Side-chain replacements in a nanobody against a Verrucomicrobiota globin

The surface covered by the nanobody was a mostly helical face of a globin from Verrucomicrobiota, with a patch of small, nonpolar side chains bordered by charged residues and a short loop. All structures and outcomes here were computed, and experiments might tell a different story.

Target sequence: MTFGEPALRCRVDLQTTTDSLFERLGGRPQLMRLLRHFYADVRQHQEIGPIFAAQISDWPAHLEKIGNFWSNVTGGPMRYDGPMPQRHFPLGLEPRHFEAWLDLWRRNCRIYLAPGEADEMIAAAEAIGERLRWLIGRNQAAGA

Starting nanobody: EVQLVESGGGLVQAGGSLRLSCVASGINIEHHLLAWYRQPPGNERDWVATIINGFTFYADSVKGRFTVSRDNAKNTLYLQMNSLEPEDTATYYCWDVRSKIWGQGTLVTVSS

The two are predicted to dock like this:
């Protein structure tokens, strides 16, 4: 009876309204689960998979960096190396590649996250994606 | 009940500035993804800006002119709009992704 979770109901209720998105996702383990599934789909994608494969040789290390970024964005533990947007132009992504990436993200969020948290993660990625498209457009306009 | 109430809209000449406010009740905005959208007359709503845990993102059309911020103590989201252009004329809405609640909107008219 008392061997187990005697106070679960009260503690969970008190924290739900103040929890960060990171905490509501289930913390680092669930964030990394989402990312592993998502990037498995990315790596198998006919068009964007080869683009990522050409630039990434150490997938575990890469996933840790992506996890650090999303942890910072969602209110989890912050890392000292900062979450500033990296130059994503060297990946060689075109607008249609961003749309494929976002479609895979939406699918994985809806499969692995609760509906509310999925919506928030999708909206975050869409906002970040608009930033990336803007940066790519400015670089292309320079003709360099 | 979740409510978002926008204010600060009005008539302003091109080149001018306005600050919009979105006061939230029923949620703690600190842990919510909040965004500004706008709906020009006769058009669909367009995304303007988003704030996510201190990171800010902007549509191309407003980058460098608009600044989104929040005051957690007042439970309020702000949009500072500078160097306004007639194309910025729209009803501006506050949106909370988690609750799926829109505010009522505040009208901004930029005259040439």
């Amino acid at each position: 009876m008392t061997f187990g979770e005697p106070a679960l109901r009260c503690r969970v209720d008190l924290q739900t309204t103040t929890d960060s998105l990171f905490e509501r996702l289930g913390g680092r383990p669930q964030l990394m689960r989402l990312l592993r599934h998502f990037y498995a789909d990315v790596r198998q994608h006919q068009e964007i998979g080869p683009i990522f494969a050409a630039q990434i040789s150490d997938w575990p290390a890469h996933l840790e960096k992506i996890g650090n970024f999303w942890s910072n964005v969602t209110g989890g533990p912050m890392r000292y190396d900062g979450p500033m947007p990296q130059r994503h132009f060297p990946l060689g992504l075109e607008p249609r590649h961003f749309e494929a990436w976002l479609d895979l993200w939406r699918r994985n969020c809806r499969i692995y996250l609760a509906p509310g948290e999925a919506d928030e993660m999708i909206a975050a990625a869409e906002a970040i994606g608009e930033r990336l498209r803007w940066l790519i457009g400015r670089n292309q306009a320079a003709g360099a | 009940e979740v409510q978002l109430v926008e204010s600060g809209g009005g008539l302003v000449q091109a080149g001018g500035s306005l600050r919009l406010s979105c006061v939230a009740s029923g949620i703690n905005i600190e842990h919510h993804l909040l965004a500004w959208y706008r709906q020009p007359p006769g058009n669909e709503r367009d995304w303007v800006a988003t704030i996510i845990n201190g990171f800010t993102f902007y549509a191309d059309s407003v980058k460098g002119r608009f600044t989104v911020s929040r005051d957690n103590a007042k439970n309020t989201l702000y949009l500072q709009m500078n160097s306004l252009e007639p194309e910025d004329t729209a009803t501006y809405y506050c949106w909370d992704v988690r609750s799926k609640i829109w505010g009522q909107g505040t009208l901004v008219t930029v005259s040439s």

Residues are numbered sequentially along each chain, without an antibody numbering scheme. At the outset, the binder's Leu33 in CDR1, framework Trp47, and Thr50, Ile52 and Phe57 in CDR2 covered target Ala123, Ala124, Ala127 and Ile128. Binder Asn53 and Phe55 met target Asn72 and Val73, CDR1 and CDR3 reached the charged border, and framework Asp60 and Lys63 lay against target Trp134. A script made each mutant from the best design so far, called the template, and the two were then compared.

Mutant 1. The replacements p.Leu33Tyr and p.Phe55Ile lowered predicted affinity. In the template, Leu33 rested on target Ala123 and Ala124, and Phe55 on target Val73. The mutant could not be placed reliably. Tyrosine may have been too bulky for the alanine patch, or isoleucine a poor substitute for the ring, but the two effects could not be separated. Neither replacement was kept.

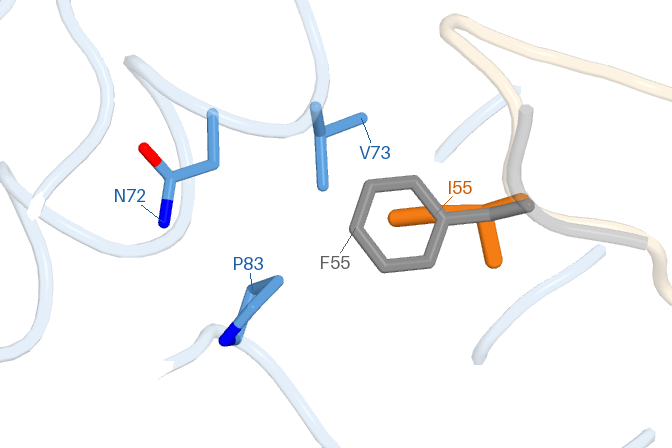
The p.Phe55Ile replacement overlaid on the template's pose near target Asn72, Val73 and Pro83, with the old side chain gray, the new one orange and target residues blue. Only one of the repeated predictions is pictured each time, with dashes for its possible hydrogen bonds; the text follows the consensus of the predictions, so the two can differ.

Mutant 2. With p.Glu30Gly and p.His31Asn in CDR1, predicted affinity was essentially unchanged. Position 30 made no stable contact with either side chain. His31 had lain against target Asp19 and hydrogen-bonded through its backbone to target Arg24, whereas Asn31 only grazed Arg24. The contacts did not explain why this thinner interface cost nothing apparent. The template stayed as it was.

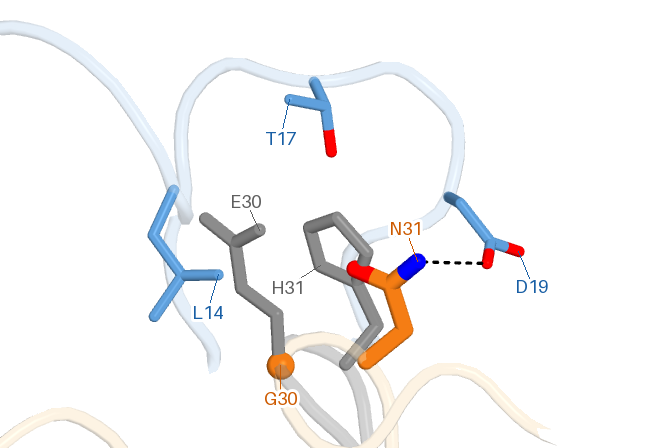
The p.His31Asn and p.Glu30Gly replacements near target Leu14, Thr17 and Asp19, with the old binder overlaid on the new pose.

Mutant 3. Combining p.Ile52Val with p.Arg98Glu gave a predicted loss, and the pair was dropped. Ile52 had touched target Ala124, while Arg98 in CDR3 lay against target Arg24 and Glu120. No dependable binding geometry emerged. Glutamate might have traded repulsion from Arg24 for repulsion from Glu120, and valine offered one less carbon for packing.

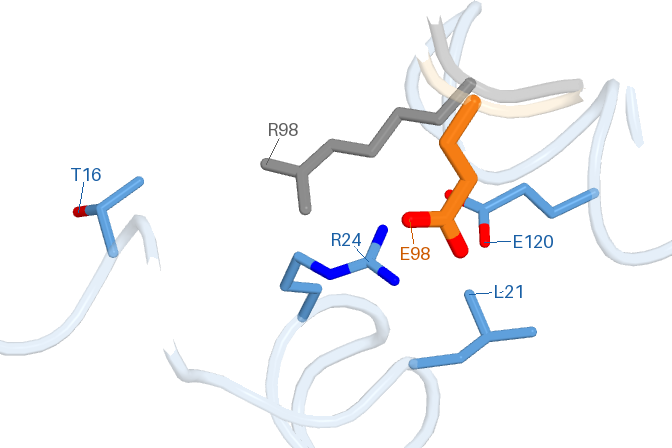
The p.Arg98Glu replacement on the template's pose, with target Thr16, Leu21, Arg24 and Glu120.

Mutant 4. Predicted affinity was lower with p.Arg98Ile alone. Isoleucine removed the positive charge beside target Arg24, yet the binder's placement became uncertain. Arginine's long reach and its attraction to target Glu120 probably outweighed the nearby like charge, and a branched hydrocarbon could supply neither. Arg98 was retained.

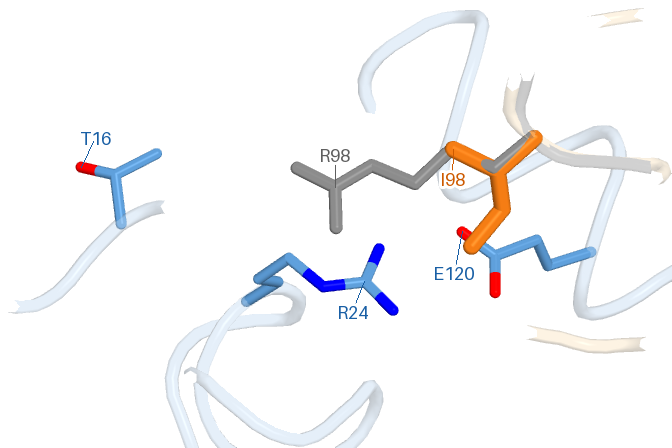
The p.Arg98Ile replacement superimposed on the template's pose beside target Thr16, Arg24 and Glu120.

Mutant 5. The CDR3 pair p.Arg98Val and p.Lys100Arg brought a predicted loss and was discarded. Lys100 had formed a salt bridge with target Asp119, which arginine could in principle preserve. Valine at 98 resembled the isoleucine just tried and was the likelier cause, although there was no trustworthy complex in which to check this.

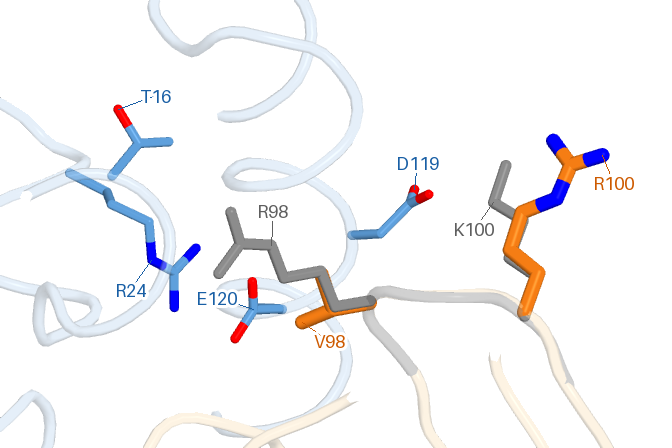
The p.Arg98Val and p.Lys100Arg replacements on the template's pose, with target Thr16, Arg24, Asp119 and Glu120.

Mutant 6. In CDR2, p.Thr50Ser and p.Ile52Val together lowered predicted affinity. Thr50 had sat against target Ala127 and Ile52 against target Ala124. Each replacement removed one carbon, and the binder no longer settled into a clear orientation. Alanine has no flexible side chain to fill a gap, so even this trimming may have loosened the fit. The template was unchanged.

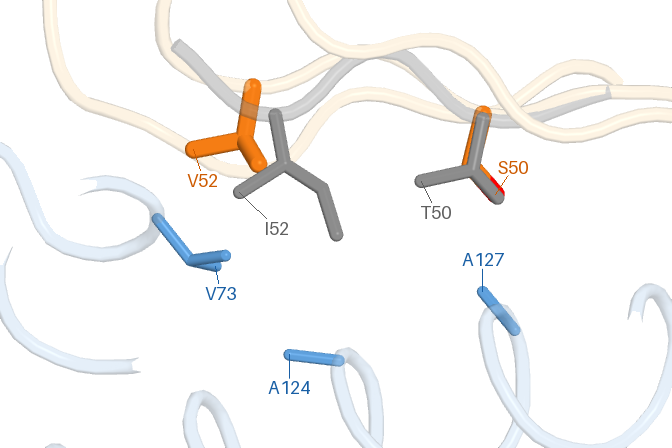
The p.Ile52Val and p.Thr50Ser replacements overlaid on the template's pose near target Val73, Ala124 and Ala127.

Mutant 7. A predicted loss followed p.Thr50Asn with p.Phe57Pro, and neither was kept. Both original residues had contacted target Ala127, with Phe57 also covering target Ile128. The new contacts were uncertain. Asparagine would bring an amide to a nonpolar surface, while proline would remove the aromatic ring and constrain the backbone, so either could have been responsible.

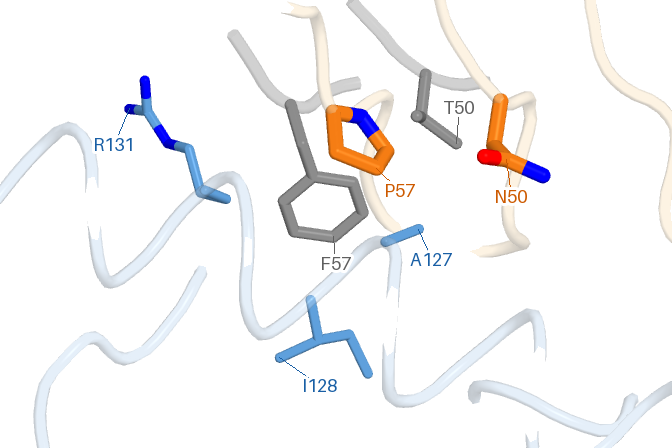
The p.Phe57Pro and p.Thr50Asn replacements with target Ala127, Ile128 and Arg131.

Mutant 8. On its own, p.Ile52Thr gave lower predicted affinity. Threonine is branched like isoleucine, but it is shorter and carries a hydroxyl, for which the methyl group of target Ala124 offered no partner. Although the mutant's interface was poorly defined, the result suggested a preference for nonpolar bulk here. Ile52 stayed.

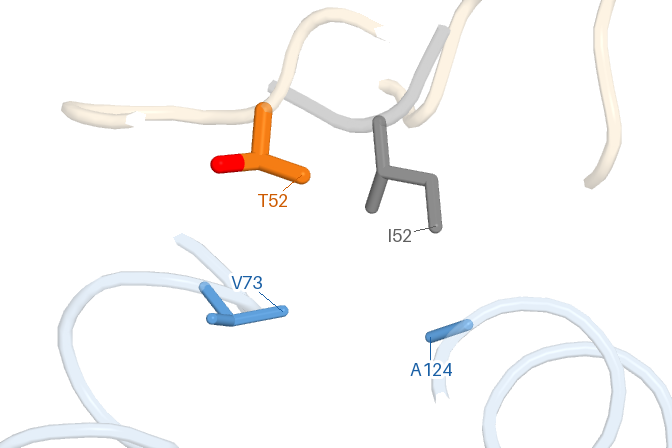
The p.Ile52Thr replacement beside target Val73 and Ala124.

Mutant 9. Pairing p.Phe57Gly with p.Arg98Glu produced a predicted loss. One replacement stripped away the ring that had covered target Ala127 and Ile128, and the other put a negative charge where arginine had met target Glu120. Both were plausible liabilities, and no convincing complex was found. The template stood.

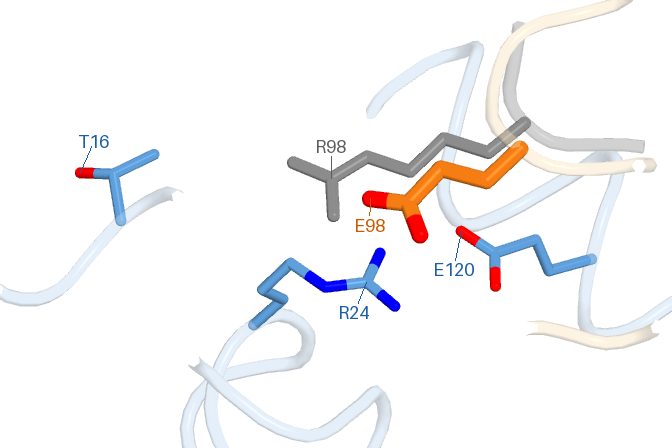
The p.Arg98Glu replacement laid onto the template's pose near target Thr16, Arg24 and Glu120.

Mutant 10. Predicted affinity fell with p.Thr50Ile and p.Asn53Ser, which were set aside. Asn53 had hydrogen-bonded to the backbone of target Asn72, and serine may have been too short to reach it. Isoleucine could equally have crowded target Ala127, where threonine had fitted. The binder's position was too uncertain to distinguish these explanations.

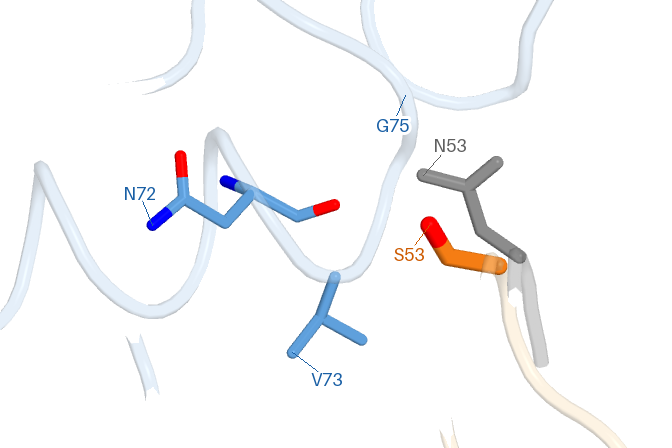
The p.Asn53Ser replacement on the template's pose, with target Asn72, Val73 and Gly75.

Mutant 11. On its own, p.Leu33Ile gave higher predicted affinity. Leucine had contacted target Ala123 and Ala124, whereas isoleucine lay against target Glu120, and binder His31 gained a contact with target Ser20. Moving the branch closer to the backbone kept the side chain's size and nonpolar character, but may have let this version of CDR1 sit better against the target loop. This mutant became the template.

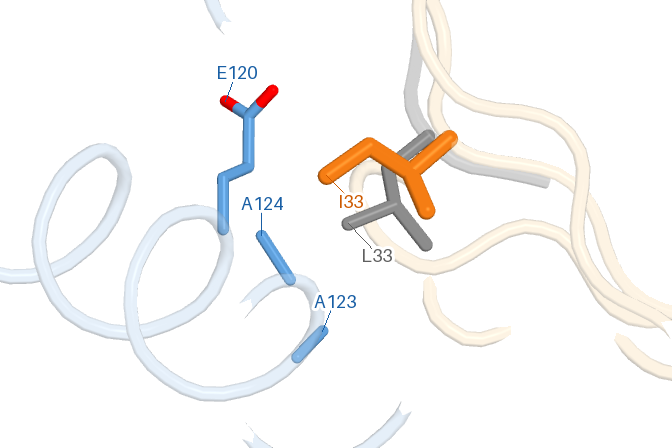
The p.Leu33Ile replacement with target Glu120, Ala123 and Ala124.

Mutant 12. The CDR2 replacements p.Phe55Leu and p.Phe57Asn caused a large predicted loss. In the new template, Phe55 lay across target Asn72 and Val73, and Phe57 against target Ile128. With both rings gone, the binder had no well-defined placement. A small polar amide seemed especially ill suited to Ile128, although its effect was not isolated. Both phenylalanines were retained.

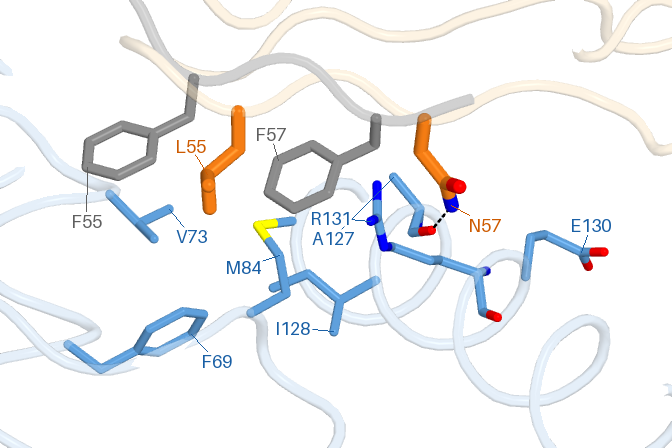
The p.Phe57Asn and p.Phe55Leu replacements among target residues including Val73, Ala127, Ile128 and Arg131.

Mutant 13. With p.Phe55Tyr and p.Phe57Ile, predicted affinity was far lower, and the template was kept. No reliable contacts could be assigned. The added hydroxyl may have been hard to accommodate near target Asn72 and Val73, or isoleucine, though nonpolar, may have lacked the broad face that Phe57 presented to target Ile128.

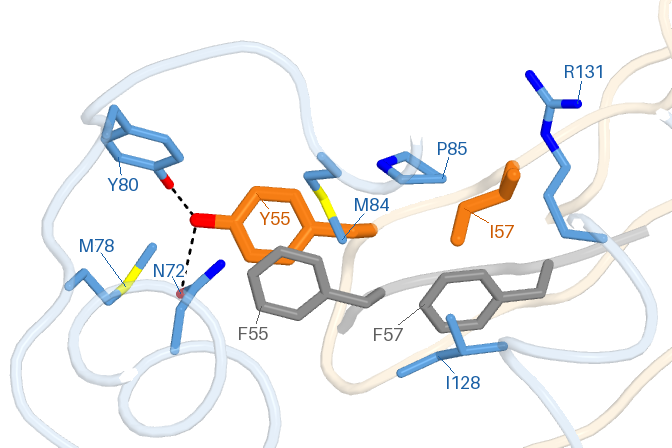
The p.Phe55Tyr and p.Phe57Ile replacements among target residues including Asn72, Met84, Ile128 and Arg131.

Mutant 14. Combining p.His32Arg in CDR1 with p.Lys100Arg in CDR3 gave a predicted gain. His32 had made no lasting contact, while Arg32 approached the like charge of target Arg24. Arg100 preserved the salt bridge to target Asp119. Nearby, the backbones of binder His31 and Ile33 picked up hydrogen bonds to target Arg24 and Glu120, respectively, and binder Arg98 reached target Gly116. The benefit may thus have come from closer seating of both loops, though neither replacement could be credited alone. Both entered the template.

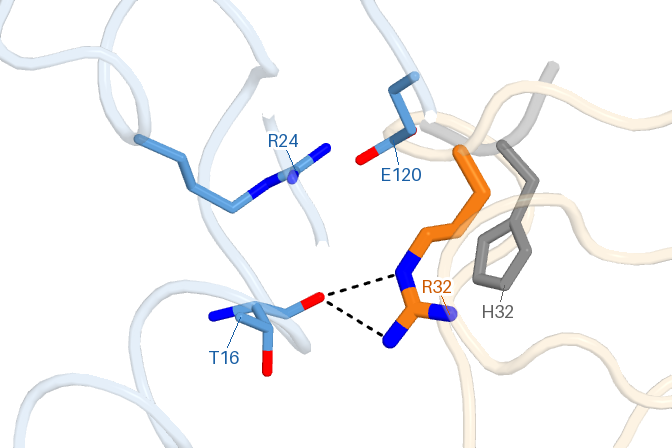
The p.His32Arg replacement near target Thr16, Arg24 and Glu120.

Mutant 15. The single replacement p.His31Gly sharply lowered predicted affinity. By now His31 lay along target Thr18, Asp19 and Ser20 and hydrogen-bonded to the Thr18 backbone, besides its own backbone bond to target Arg24. With glycine, the complex became ill defined. Asparagine had been tolerated in mutant 2, on an earlier template, so the loss may have reflected removal of the whole side chain, added flexibility, or a greater reliance on histidine in this template. His31 stayed.

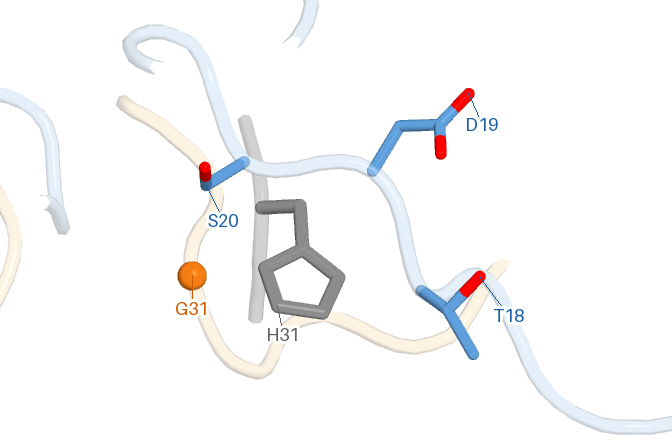
The p.His31Gly replacement beside target Thr18, Asp19 and Ser20.

Mutant 16. Predicted affinity rose with p.Ile33Leu and p.Val97Ala, and both were carried forward. The restored Leu33 kept the packing and backbone hydrogen bond to target Glu120 while also reaching target Ala123 and Ala124. In CDR3, Val97 had touched target Asp119, Glu120 and Ala123, but alanine touched only Glu120. Elsewhere, binder Arg32 bonded to the backbone of target Gln15, Trp47 gained contact with target Ala127, and Asn53 moved its hydrogen bond from the backbone of target Asn72 to that of Val73. Binder Ile52 and Phe57 lost contact with target Ala124 and Arg131, respectively. Since isoleucine had earlier outperformed leucine, the preference at 33 may have depended on its neighbors, perhaps with alanine making room, or the gain may have come from Ala97 itself.

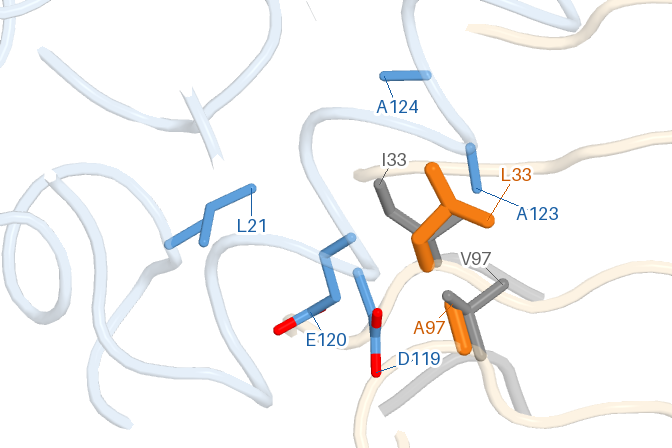
The p.Ile33Leu and p.Val97Ala replacements with target Leu21, Asp119, Glu120, Ala123 and Ala124.

Mutant 17. Tried alone, p.Phe55Ile left predicted affinity about level and was not adopted. Isoleucine covered target Asn72 and Val73 as phenylalanine had. Binder Asn53 gained contact with target Gly75, while Arg32 lost its bond to target Gln15. A ring therefore seemed unnecessary at 55. This also cast suspicion on Tyr33 in mutant 1, although the templates differed.

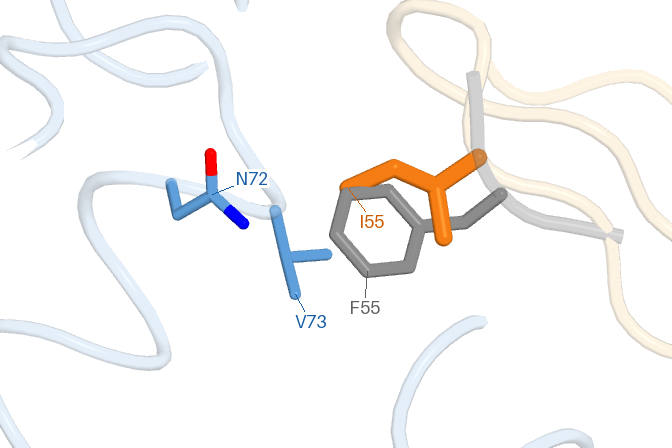
The p.Phe55Ile replacement beside target Asn72 and Val73.

Mutant 18. Together, p.Phe55Gly and p.Arg98Leu led to a large predicted loss. Arg98 had by this stage formed a salt bridge with target Glu117 while lying against target Gly116 and Glu120. Leucine could not make that ion pair, and glycine left no side chain to cover target Asn72 and Val73. Either might explain why the mutant found no clear binding position, and neither was kept.

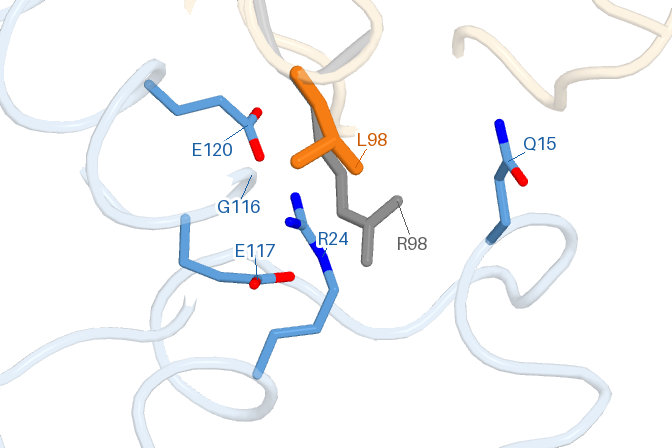
The p.Arg98Leu replacement on the template's pose, with target Gln15, Arg24, Gly116, Glu117 and Glu120.

The best design was mutant 16, with far higher predicted affinity than the starting nanobody and a confidently modelled interface. It differed from the start by p.His32Arg, p.Val97Ala and p.Lys100Arg, position 33 having returned to leucine.

Final nanobody: EVQLVESGGGLVQAGGSLRLSCVASGINIEHRLLAWYRQPPGNERDWVATIINGFTFYADSVKGRFTVSRDNAKNTLYLQMNSLEPEDTATYYCWDARSRIWGQGTLVTVSS

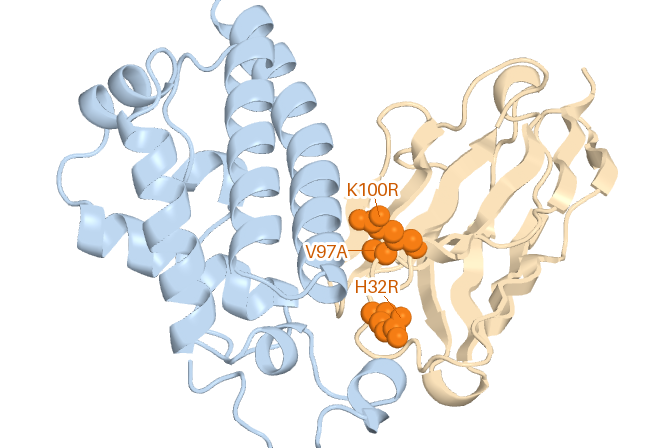
The whole final complex, with the target pale blue, the binder pale orange and the side chains that differ from the start shown as orange spheres.

Over the target's patch of Ala123, Ala124, Ala127 and Ile128, the predictions favored a close, largely nonpolar cover, supplied by binder Leu33, Trp47, Thr50, Phe57 and Trp95. Leucine or isoleucine served at 33, depending on context, and the best combination paired leucine with a small alanine at 97. Every mutant that altered Thr50 or Phe57 lost predicted affinity, although always with a second replacement present. Position 55 accepted phenylalanine or isoleucine against target Asn72 and Val73, beside the hydrogen bond from binder Asn53 to the target backbone.

At the polar border, the predictions favored histidine at binder position 31 against the target's Thr18 to Ser20 loop, and long, positively charged side chains nearby. Binder Arg32 reached the backbone of target Gln15, while Arg98 and Arg100 paired with target Glu117 and Asp119. Proximity to target Arg24 was not sufficient reason to remove a positive charge. On these predictions, the choices to avoid were glycine at 31, a smaller polar residue at 52, an aliphatic or acidic residue at 98 and, less certainly, loss of the aromatic ring at 57.